An arginine projects from a helix of this bacterial HTH gntR-type domain-containing protein, offering a positive charge beside a run of alanines and glutamines. The binder facing it is an antibody Fv, with VH and VL each numbered sequentially along the chain.

Target: MIQIEHNSPVPIYEQLILEIERMIKSGALKENDSLPSIRQLAAQLDVAINTVARAYQELERRGVIISNGRKGTFVKHTRTTESNMRDFKEMIIELIKQGLDKKEIEQTFNNSINQIFN

Starting design: VH: EVQLQQSGPGLVKPSQTLSLTCAISGDSISKGYYIWNWIRQSPSRGLEWLGRTSVGIFGINDYAVSVKSRITINPDTSKNQFSLQLNSVTPEDTAVYYCARFNMDDSDDDDIFGIDVWGQGTMVTVSS VL: QAVVTQPASVSGSPGQSITISCTGTSSDDSFFDYVSWYQQHPGKAPKLIIYEVSKRPSGISYRFSGSKSGNTASLTISGLQAEDEANYYCSSGPSGKSFGGGTKVTVL

Backbone model:
């Protein structure tokens, strides 16, 4: 639950940034979760539209959220080494199911890498 | 069709607690784009917003300064209802009490943004 | 907290147009992007007739229209009819919790 203190020396848009970042850090907001629209959150918090817009703009600049226009605003997807490893393993398993052995898989990746970087 | 049906006693003695319930039919209290309000009306004060609640991760509870030391508004998702409790009432709390839905669904340009559904009202008299 | 004011009463003859004002005392004009108007007949709950300054919910007569200029919103009732005699309230702000004092419309 987001709480805003109107009498705080901290500007309301900064409080909103801190609250959203806290919710992400705690896991209450997860990768790819949808955030309310600017006017929805303004109604929920009874604050000016531009206050929420300013907070969302700063969160987007920090790489915390991403705006997809009319599709909405989301917590930004962040690739991790563990996530990338899982994706590679799943791809390798599918190639094994298709009948490729270790050497064929290695050759396929090496050729692909060489083609992309050249 | 969405309807808000209010229930609760119409007579409360001074210093006691006023308790009202608003039952929602035709829609769900759990939808994140609804905010549920209590508003009262008297000849001396007109329409007076008392407080609101919403359910979900961005849920809020927000009370008017004039009553915030005495008021509680609680959602009950299992019963699809929300309640008002106002402690330590005085004759100044005599009014018609309304529950009301604020709709903030903005999926379509034609969606209403505002208070679009009101309960029938409950006349509450605070008297010895 | 924004305070909005309305005239106590407005009257008109059948067929005329009348206008009710809703004026804010706050310097924050953005709260007037969310003005709503409610009609209330005696003994009844308020009914939403205008939202977001000028939009009508389904089922509300086109005789009701809304507009704003700066921190003043206006409700206009054209073709005034006997059933339009009621109290009219404005509200402002993105949460809709700041109500005006109400305007009694009398049809002469």
């Amino acid at each position: 639950m987001i709480q805003i203190e109107h009498n705080s020396p901290v500007p309301i848009y900064e409080q909103l940034i801190l609250e959203i970042e806290r919710m992400i850090k705690s896991g209450a907001l997860k990768e790819n979760d949808s955030l309310p629209s600017i006017r929805q959150l303004a109604a929920q918090l009874d604050v000016a539209i531009n206050t929420v817009a300013r907070a969302y703009q700063e969160l987007e600049r920090r790489g915390v959220i991403i705006s997809n226009g009319r599709k909405g605003t989301f917590v930004k997807h962040t690739r991790t080494t563990e996530s990338n490893m899982r994706d590679f393993k799943e791809m390798i398993i599918e190639l094994i199911k298709q009948g490729l052995d270790k050497k064929e898989i290695e050759q396929t990746f090496n050729n692909s890498i060489n083609q992309i970087f050249n | 069709e969405v309807q808000l049906q209010q229930s609760g006693p119409g007579l409360v003695k001074p210093s006691q607690t006023l308790s009202l319930t608003c039952a929602i039919s035709g829609d769900s209290i759990s939808k994140g784009y609804y905010i549920w309000n209590w508003i009262r009306q008297s000849p001396s004060r007109g329409l007076e917003w008392l407080g609101r609640t919403s359910v979900g991760i961005f849920g809020i509870n927000d009370y008017a300064v004039s009553v915030k030391s005495r008021i509680t508004i609680n959602p009950d998702t299992s019963k699809n209802q929300f309640s008002l409790q106002l402690n330590s009432v005085t004759p100044e709390d005599t009014a018609v009490y309304y529950c009301a839905r604020f709709n903030m669904d903005d999926s379509d340009d034609d969606d209403i943004f505002g208070i679009d559904v009101w309960g029938q009202g409950t006349m509450v008299t605070v008297s010895s | 907290q924004a305070v909005v004011t309305q005239p106590a009463s407005v009257s008109g003859s059948p067929g005329q147009s009348i206008t009710i004002s809703c004026t804010g005392t706050s310097s924050d004009d953005s709260f007037f992007d969310y003005v709503s108007w409610y009609q209330q007949h005696p003994g009844k709950a308020p009914k939403l007739i205008i939202y977001e300054v000028s939009k009508r919910p389904s089922g509300i007569s086109y005789r009701f229209s809304g507009s704003k200029s700066g921190n003043t919103a206006s409700l206009t009732i054209s073709g005034l009819q006997a059933e339009d005699e009621a109290n009219y309230y404005c509200s402002s702000g993105p949460s809709g919790k700041s109500f005006g004092g109400g305007t009694k419309v009398t049809v002469l």

In the starting model, that arginine, target R39, pairs with VH D106 and VL E52. Further along the helix, target A43 and Q44 meet VH side chains, while VH F58 lies against a hydrophobic patch formed by target I2, M23, L29, L35 and P36. All structures here are computed, and every effect comes from a prediction model's assessment of the interface, with nothing measured. Each trial modifies the reference, meaning the best design so far, and is compared with it.

## Trial 1: VH F102E

VH F102, in CDR-H3, rests against target A43 and is replaced by glutamate. The variant is a far poorer predicted binder, and the starting design remains the reference. The model cannot place the complex reliably, so there are no new contacts to interpret. A likely explanation is that an alanine methyl group suits an aromatic neighbour but offers nothing to a carboxylate.

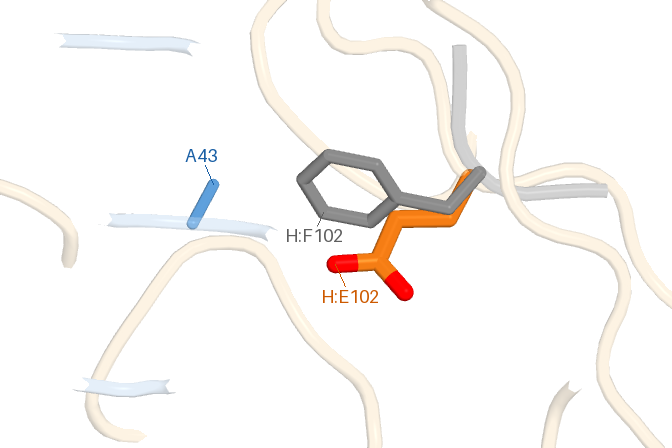
VH F102E beside target A43, with the old side chain in gray, the new one in orange and target residues in blue. Dashes in these pictures mark polar contacts in a single prediction; only those that persist from model to model count as bonds in the text.

## Trial 2: VH F102L and VL F31M

VH F102 covers target A43, and VL F31 in CDR-L1 lies against target A48. Replacing both is predicted to diminish binding, so neither change is kept. VH L102 has no consistent partner and VL M31 only grazes target D46, although VL P94 and S95 now reach A43. Both rings may provide reach that their replacements lack, but their contributions cannot be separated.

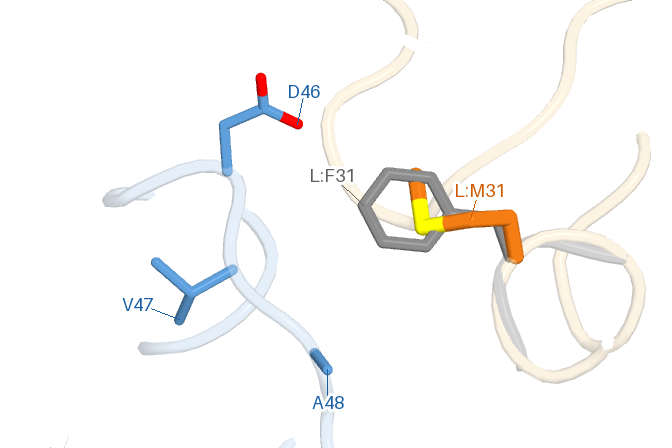
VL F31M with target D46, V47 and A48.

## Trial 3: VH G59Y

VH G59, in CDR-H2, only brushes target M1 and I2. With tyrosine here the design is a better predicted binder and becomes the reference. The new ring settles against M1, while VH I57 loses its hold on target L29. Tyrosine probably helps by burying methionine surface that glycine, having no side chain, leaves open.

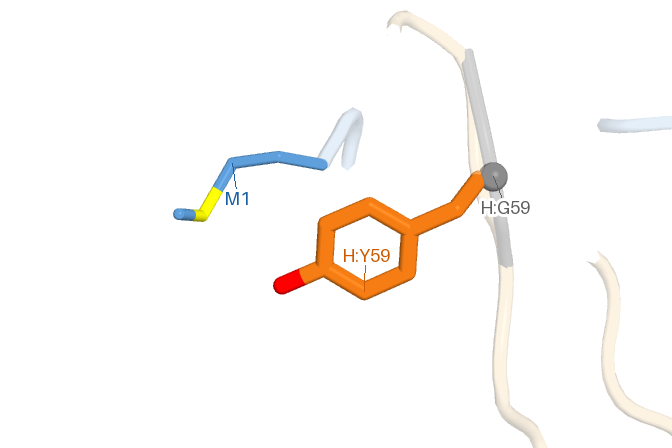
VH G59Y with target M1.

## Trial 4: VH I57V

VH I57 now makes only glancing contact with target M1, M23, A28 and L29. Shortening it to valine is predicted to be tolerated, with no real gain, and the reference stays. VH V57 forms a backbone-to-backbone hydrogen bond with M1, while VL Y34 loses contact with target I49. The extra carbon of isoleucine seems to contribute little at this loose edge.

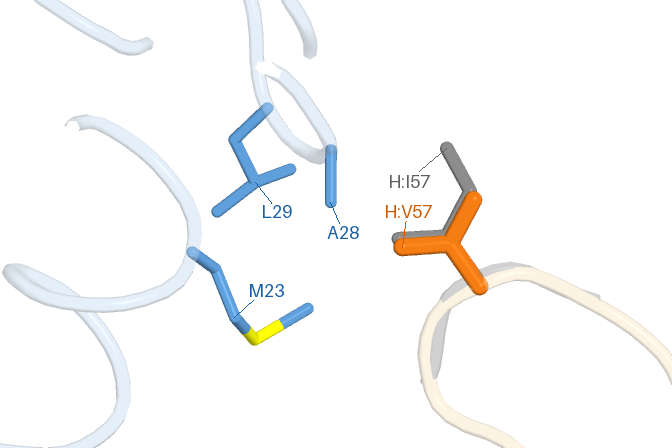
VH I57V with target M23, A28 and L29.

## Trial 5: VL P94I

VL P94, in CDR-L3, sits against target A42. Isoleucine is predicted to boost binding and is carried forward. It keeps A42 and extends to target A43 and I49, and VH I57 regains target L29. A branched hydrocarbon side chain plausibly covers this nonpolar patch more fully than the compact proline ring.

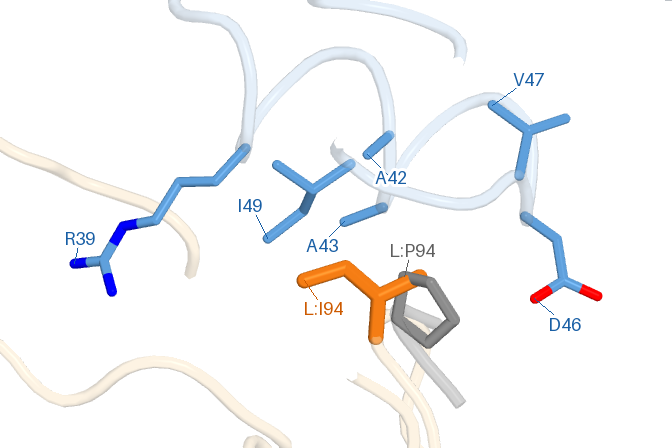
VL P94I with target A42, A43, I49 and their neighbours.

## Trial 6: VH D111S

VH D111 belongs to an acidic stretch of CDR-H3 and has no lasting contact with the target. The serine variant scores level with the reference and is not adopted. Serine finds no partner either, suggesting that this charge matters little in the current arrangement.

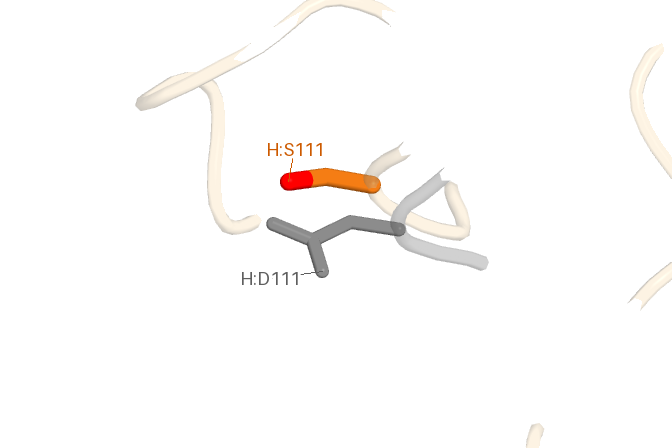
VH D111S, with no target residue near enough to be drawn.

## Trial 7: VH F113I and VL E52D

VH F113 in CDR-H3 lies across target R39 and A43, and VL E52 in CDR-L2 forms a salt bridge with R39. The double variant is expected to be a weaker binder and is set aside. VL D52 keeps the bridge, but VH I113 falls out of contact, and VH D111 takes over from D106 at target S37 and R39. Losing the ring is a plausible cause, since aromatic faces sit well against arginine, though neither replacement is tested alone.

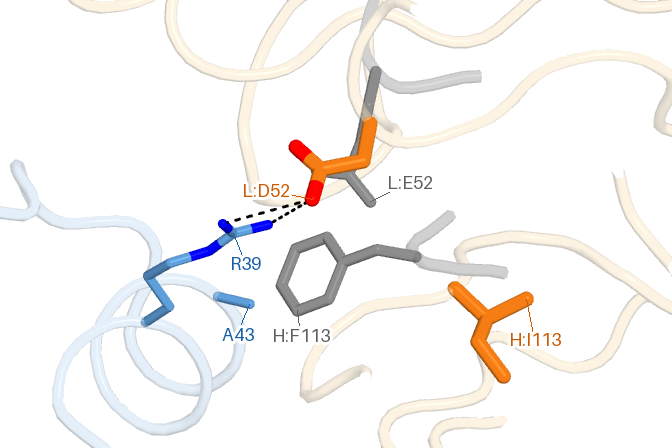
VH F113I and VL E52D with target R39 and A43.

## Trial 8: VL Y34D

VL Y34, in CDR-L1, leans on target I49. Aspartate here is predicted to be damaging, leaving the reference unchanged. VL D34 gives up I49 and pairs with target R39, while VH D106 loses its own salt bridge to that arginine. The design apparently pays a hydrophobic contact merely to swap one acidic partner for another.

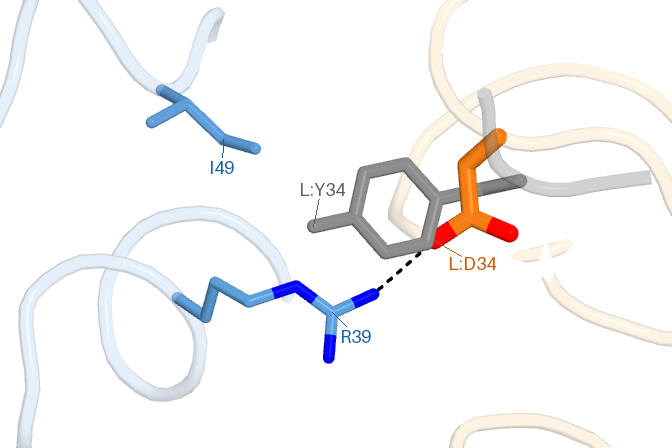
VL Y34D with target R39 and I49.

## Trial 9: VH D105Q and VL S95Y

VH D105 skims target Q40, while VL S95 in CDR-L3 touches and hydrogen bonds to target D46. Together the replacements score far below the reference and are dropped. VL Y95 contacts target A43 and D46 without the hydrogen bond, VH Q105 only brushes target R39, and VH D106 fits less closely against Q40. Tyrosine may be too long to put its hydroxyl where serine does, but the VH change could also contribute.

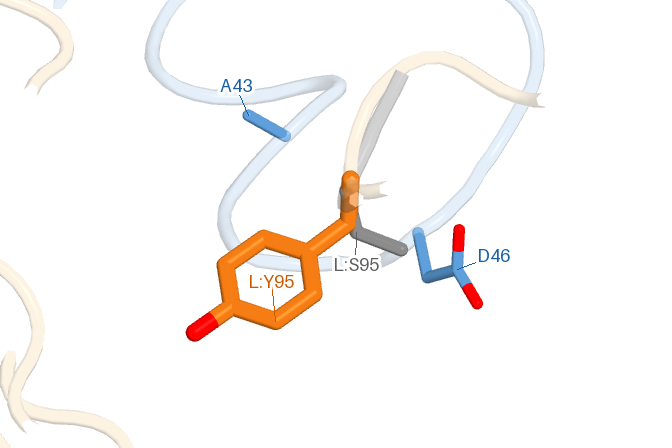
VL S95Y with target A43 and D46.

## Trial 10: VH G32S, VH I57V and VL E52S

VH G32 in CDR-H1 grazes target Q44, VH I57 touches target L29, and VL E52 pairs with target R39. The combination is predicted to be advantageous, and all three replacements enter the reference. Neither serine holds a contact, and VH V57 retains L29. R39 gains a salt bridge from VH D111 and contact with VL I94, while VH F113 reaches target Q40. This regrouping may outweigh the lost glutamate bridge. I57V made no difference alone in an earlier background, and no single replacement can be credited here.

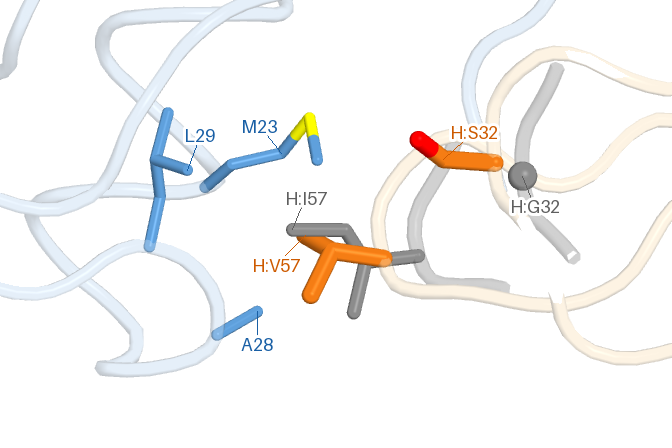
VH I57V and G32S with target M23, A28 and L29.

## Trial 11: VH I60V and VH D111G

VH I60 in CDR-H2 rests on target Q44, and VH D111 now pairs with target R39. This variant is expected to be a stronger binder and becomes the reference. VH V60 still meets Q44, and G111 makes no lasting contact. Neighbouring VH D110 takes up R39 through a salt bridge and a backbone hydrogen bond, and VH D106 draws closer to the arginine. Glycine may free the loop to present D110, although the valine could share the credit.

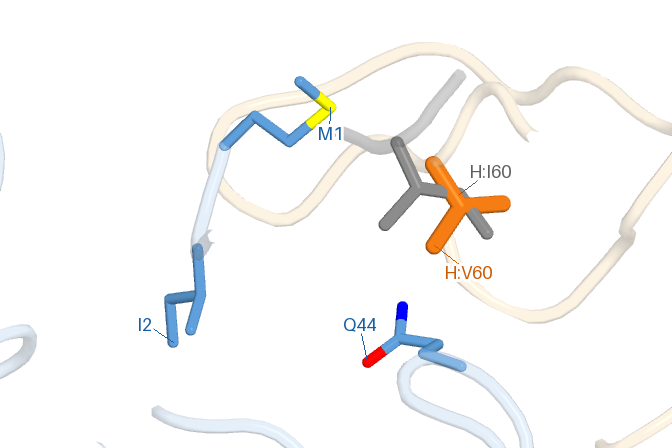
VH I60V with target M1, I2 and Q44.

## Trial 12: VH I35N and VH Y59L

VH I35 in CDR-H1 contacts target Q44, and VH Y59 covers target M1. Changing both gives a poorer predicted binder, which is not retained. VH N35 loses Q44, and L59 only just reaches M1. VH V57 gains contacts, but VH V60 slips off Q44, F58 loses its backbone hydrogen bond there, and F102 leaves target A43. Reduced nonpolar cover at either position could explain the decline.

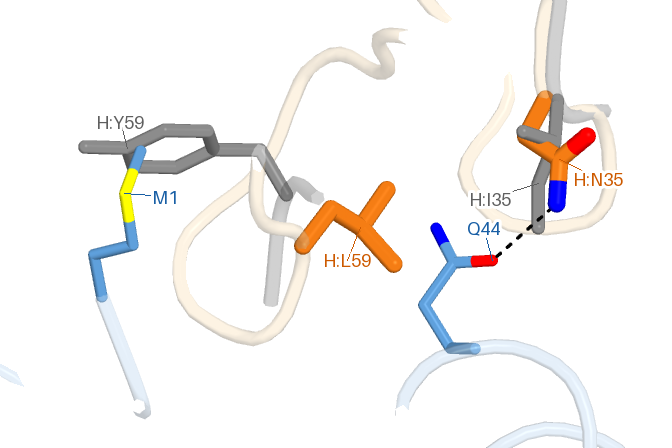
VH Y59L and I35N with target M1 and Q44.

## Trial 13: VH N61D and VH D110F

VH N61 lightly touches target M1, and VH D110 holds target R39 by both side chain and backbone. The pair is predicted to diminish binding and is discarded. Neither new residue keeps a contact, and VH D62 ends up near target D46, another negative charge. Losing the R39 interactions is a likely cost, with repulsion possibly adding to it, but the trial does not separate them.

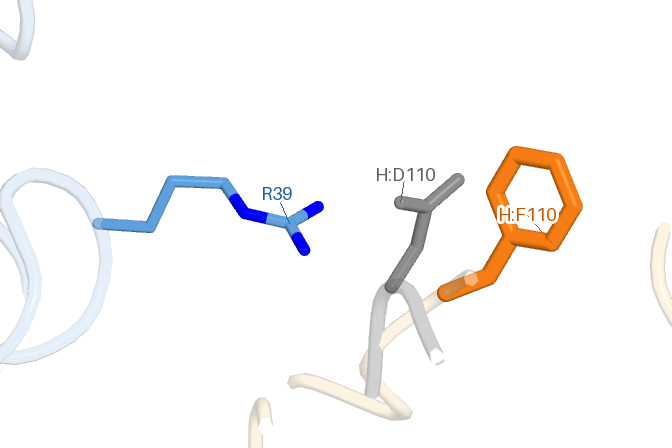
VH D110F with target R39.

## Trial 14: VH M104L

VH M104, in CDR-H3, lies along target Q40 and Q44, with a backbone hydrogen bond to Q40. The leucine variant scores below the reference, so methionine stays. Leucine preserves these contacts, which therefore do not explain the result. Elsewhere, VH D109 gains a salt bridge with target R70, but VH F102 leaves target A43, and the backbone hydrogen bonds of VH F58 and D110 disappear. Branching may nudge the neighbouring loops out of position.

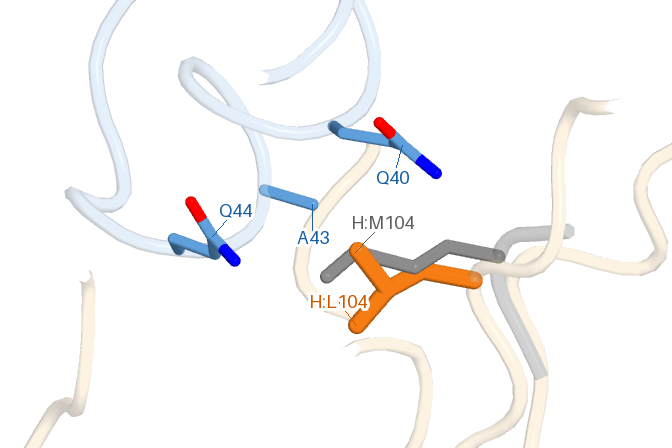
VH M104L with target Q40, A43 and Q44.

## Trial 15: VH R52S, VH V60F and VL Y34W

VH R52 in CDR-H2 hydrogen bonds to the backbone of target A43 and Q44, VH V60 touches Q44, and VL Y34 meets target I49. The triple variant is expected to be a much weaker binder and is rejected. VH F60 adds target L45 and VL W34 adds target R39, yet VH S52 loses contact and VH D110 releases R39. Serine is probably too short to replace the arginine's hydrogen bonds, and the larger rings may also crowd their neighbours.

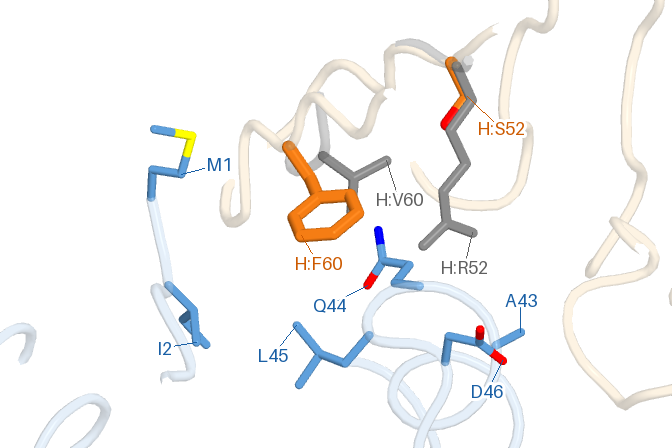
VH V60F and R52S with target A43, Q44, L45 and nearby residues.

## Trial 16: VH N61H, VH F102W and VL S95D

VH N61 brushes target M1, VH F102 covers target A43, and VL S95 touches A43 while hydrogen bonding to target D46. These replacements are predicted to be severely damaging together, and the reference stands. VH H61 has no regular partner, W102 only skims A43, and VL D95 puts a negative charge against D46. Repulsion and a poorly fitting indole are both plausible causes, though neither is isolated.

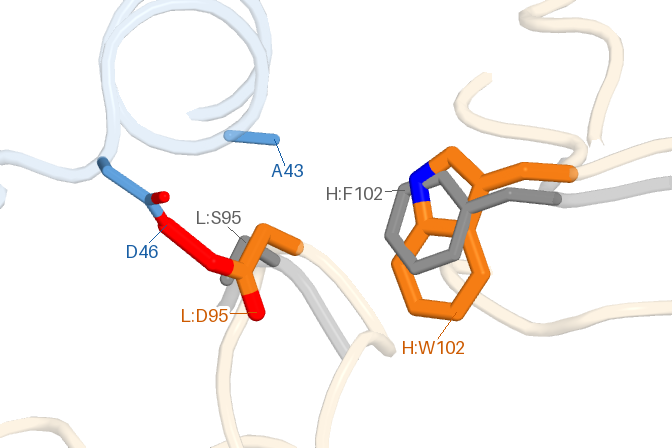
VL S95D and VH F102W with target A43 and D46.

## Trial 17: VH I35P

VH I35, which sits against target Q44, becomes proline. The result is a poorer predicted binder, so isoleucine is kept. Proline does not engage the target. VH S54 picks up Q44, but VH M104 loses it and F102 loses target A43. Since asparagine also misses Q44, isoleucine's nonpolar bulk probably matters, and proline may additionally distort the backbone.

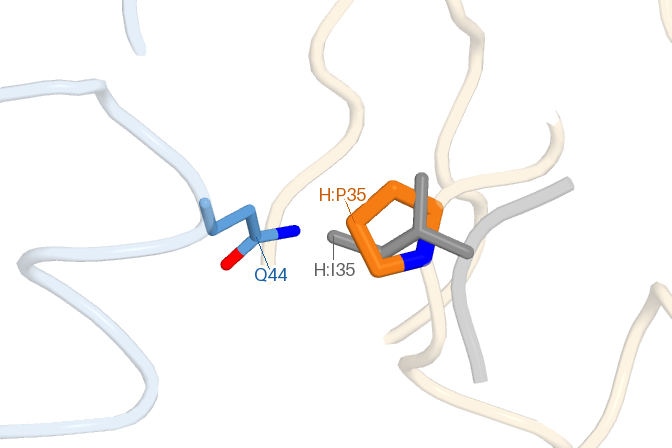
VH I35P with target Q44.

## The resulting design

The best design overall comes from trial 11. It carries VH G32S, I57V, G59Y, I60V and D111G, with VL E52S and P94I. It is a far better predicted binder than the start, and its interface is modelled with confidence.

Final design: VH: EVQLQQSGPGLVKPSQTLSLTCAISGDSISKSYYIWNWIRQSPSRGLEWLGRTSVGVFYVNDYAVSVKSRITINPDTSKNQFSLQLNSVTPEDTAVYYCARFNMDDSDDDGIFGIDVWGQGTMVTVSS VL: QAVVTQPASVSGSPGQSITISCTGTSSDDSFFDYVSWYQQHPGKAPKLIIYSVSKRPSGISYRFSGSKSGNTASLTISGLQAEDEANYYCSSGISGKSFGGGTKVTVL

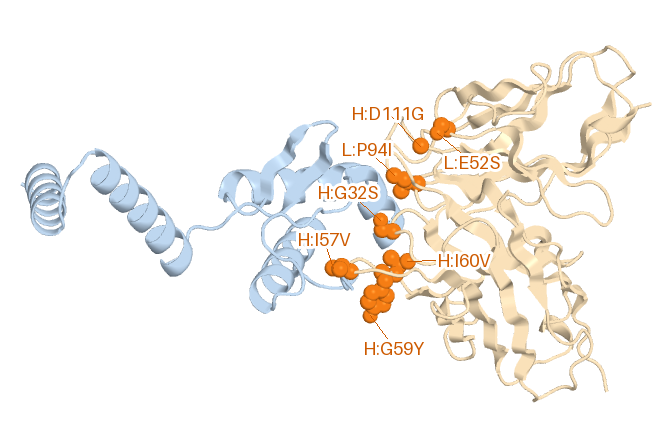
The whole final complex, with the target in pale blue, the binder in pale orange and side chains that differ from the start as orange spheres.

## What this target wants

The predictions favor nonpolar cover along the target helix: phenylalanine at VH 102 over A43, isoleucine at VL 94 across A42, A43 and I49, and tyrosine at VL 34 beside I49. Around target Q40 and Q44, they favor methionine at VH 104, isoleucine at VH 35 and a small aliphatic residue at VH 60. VH F58 occupies the adjoining hydrophobic patch, though it is never varied, and tyrosine at VH 59 extends the cover to target M1.

The favored polar arrangement gives target R39 the acids VH D106 and D110, with the ring of VH F113 alongside. VH R52 bonds to the helix backbone, and VL S95 and K97 offer target D46 a hydroxyl and a positive charge. Support for several of these comes only from combined replacements or modelled contacts.

The predictions argue against an acid facing target A43, against trading a hydrophobic contact for another bridge to R39, and against proline at VH 35 or leucine at VH 104. Less directly, they also disfavor negative charge near target D46 and shortening VH R52.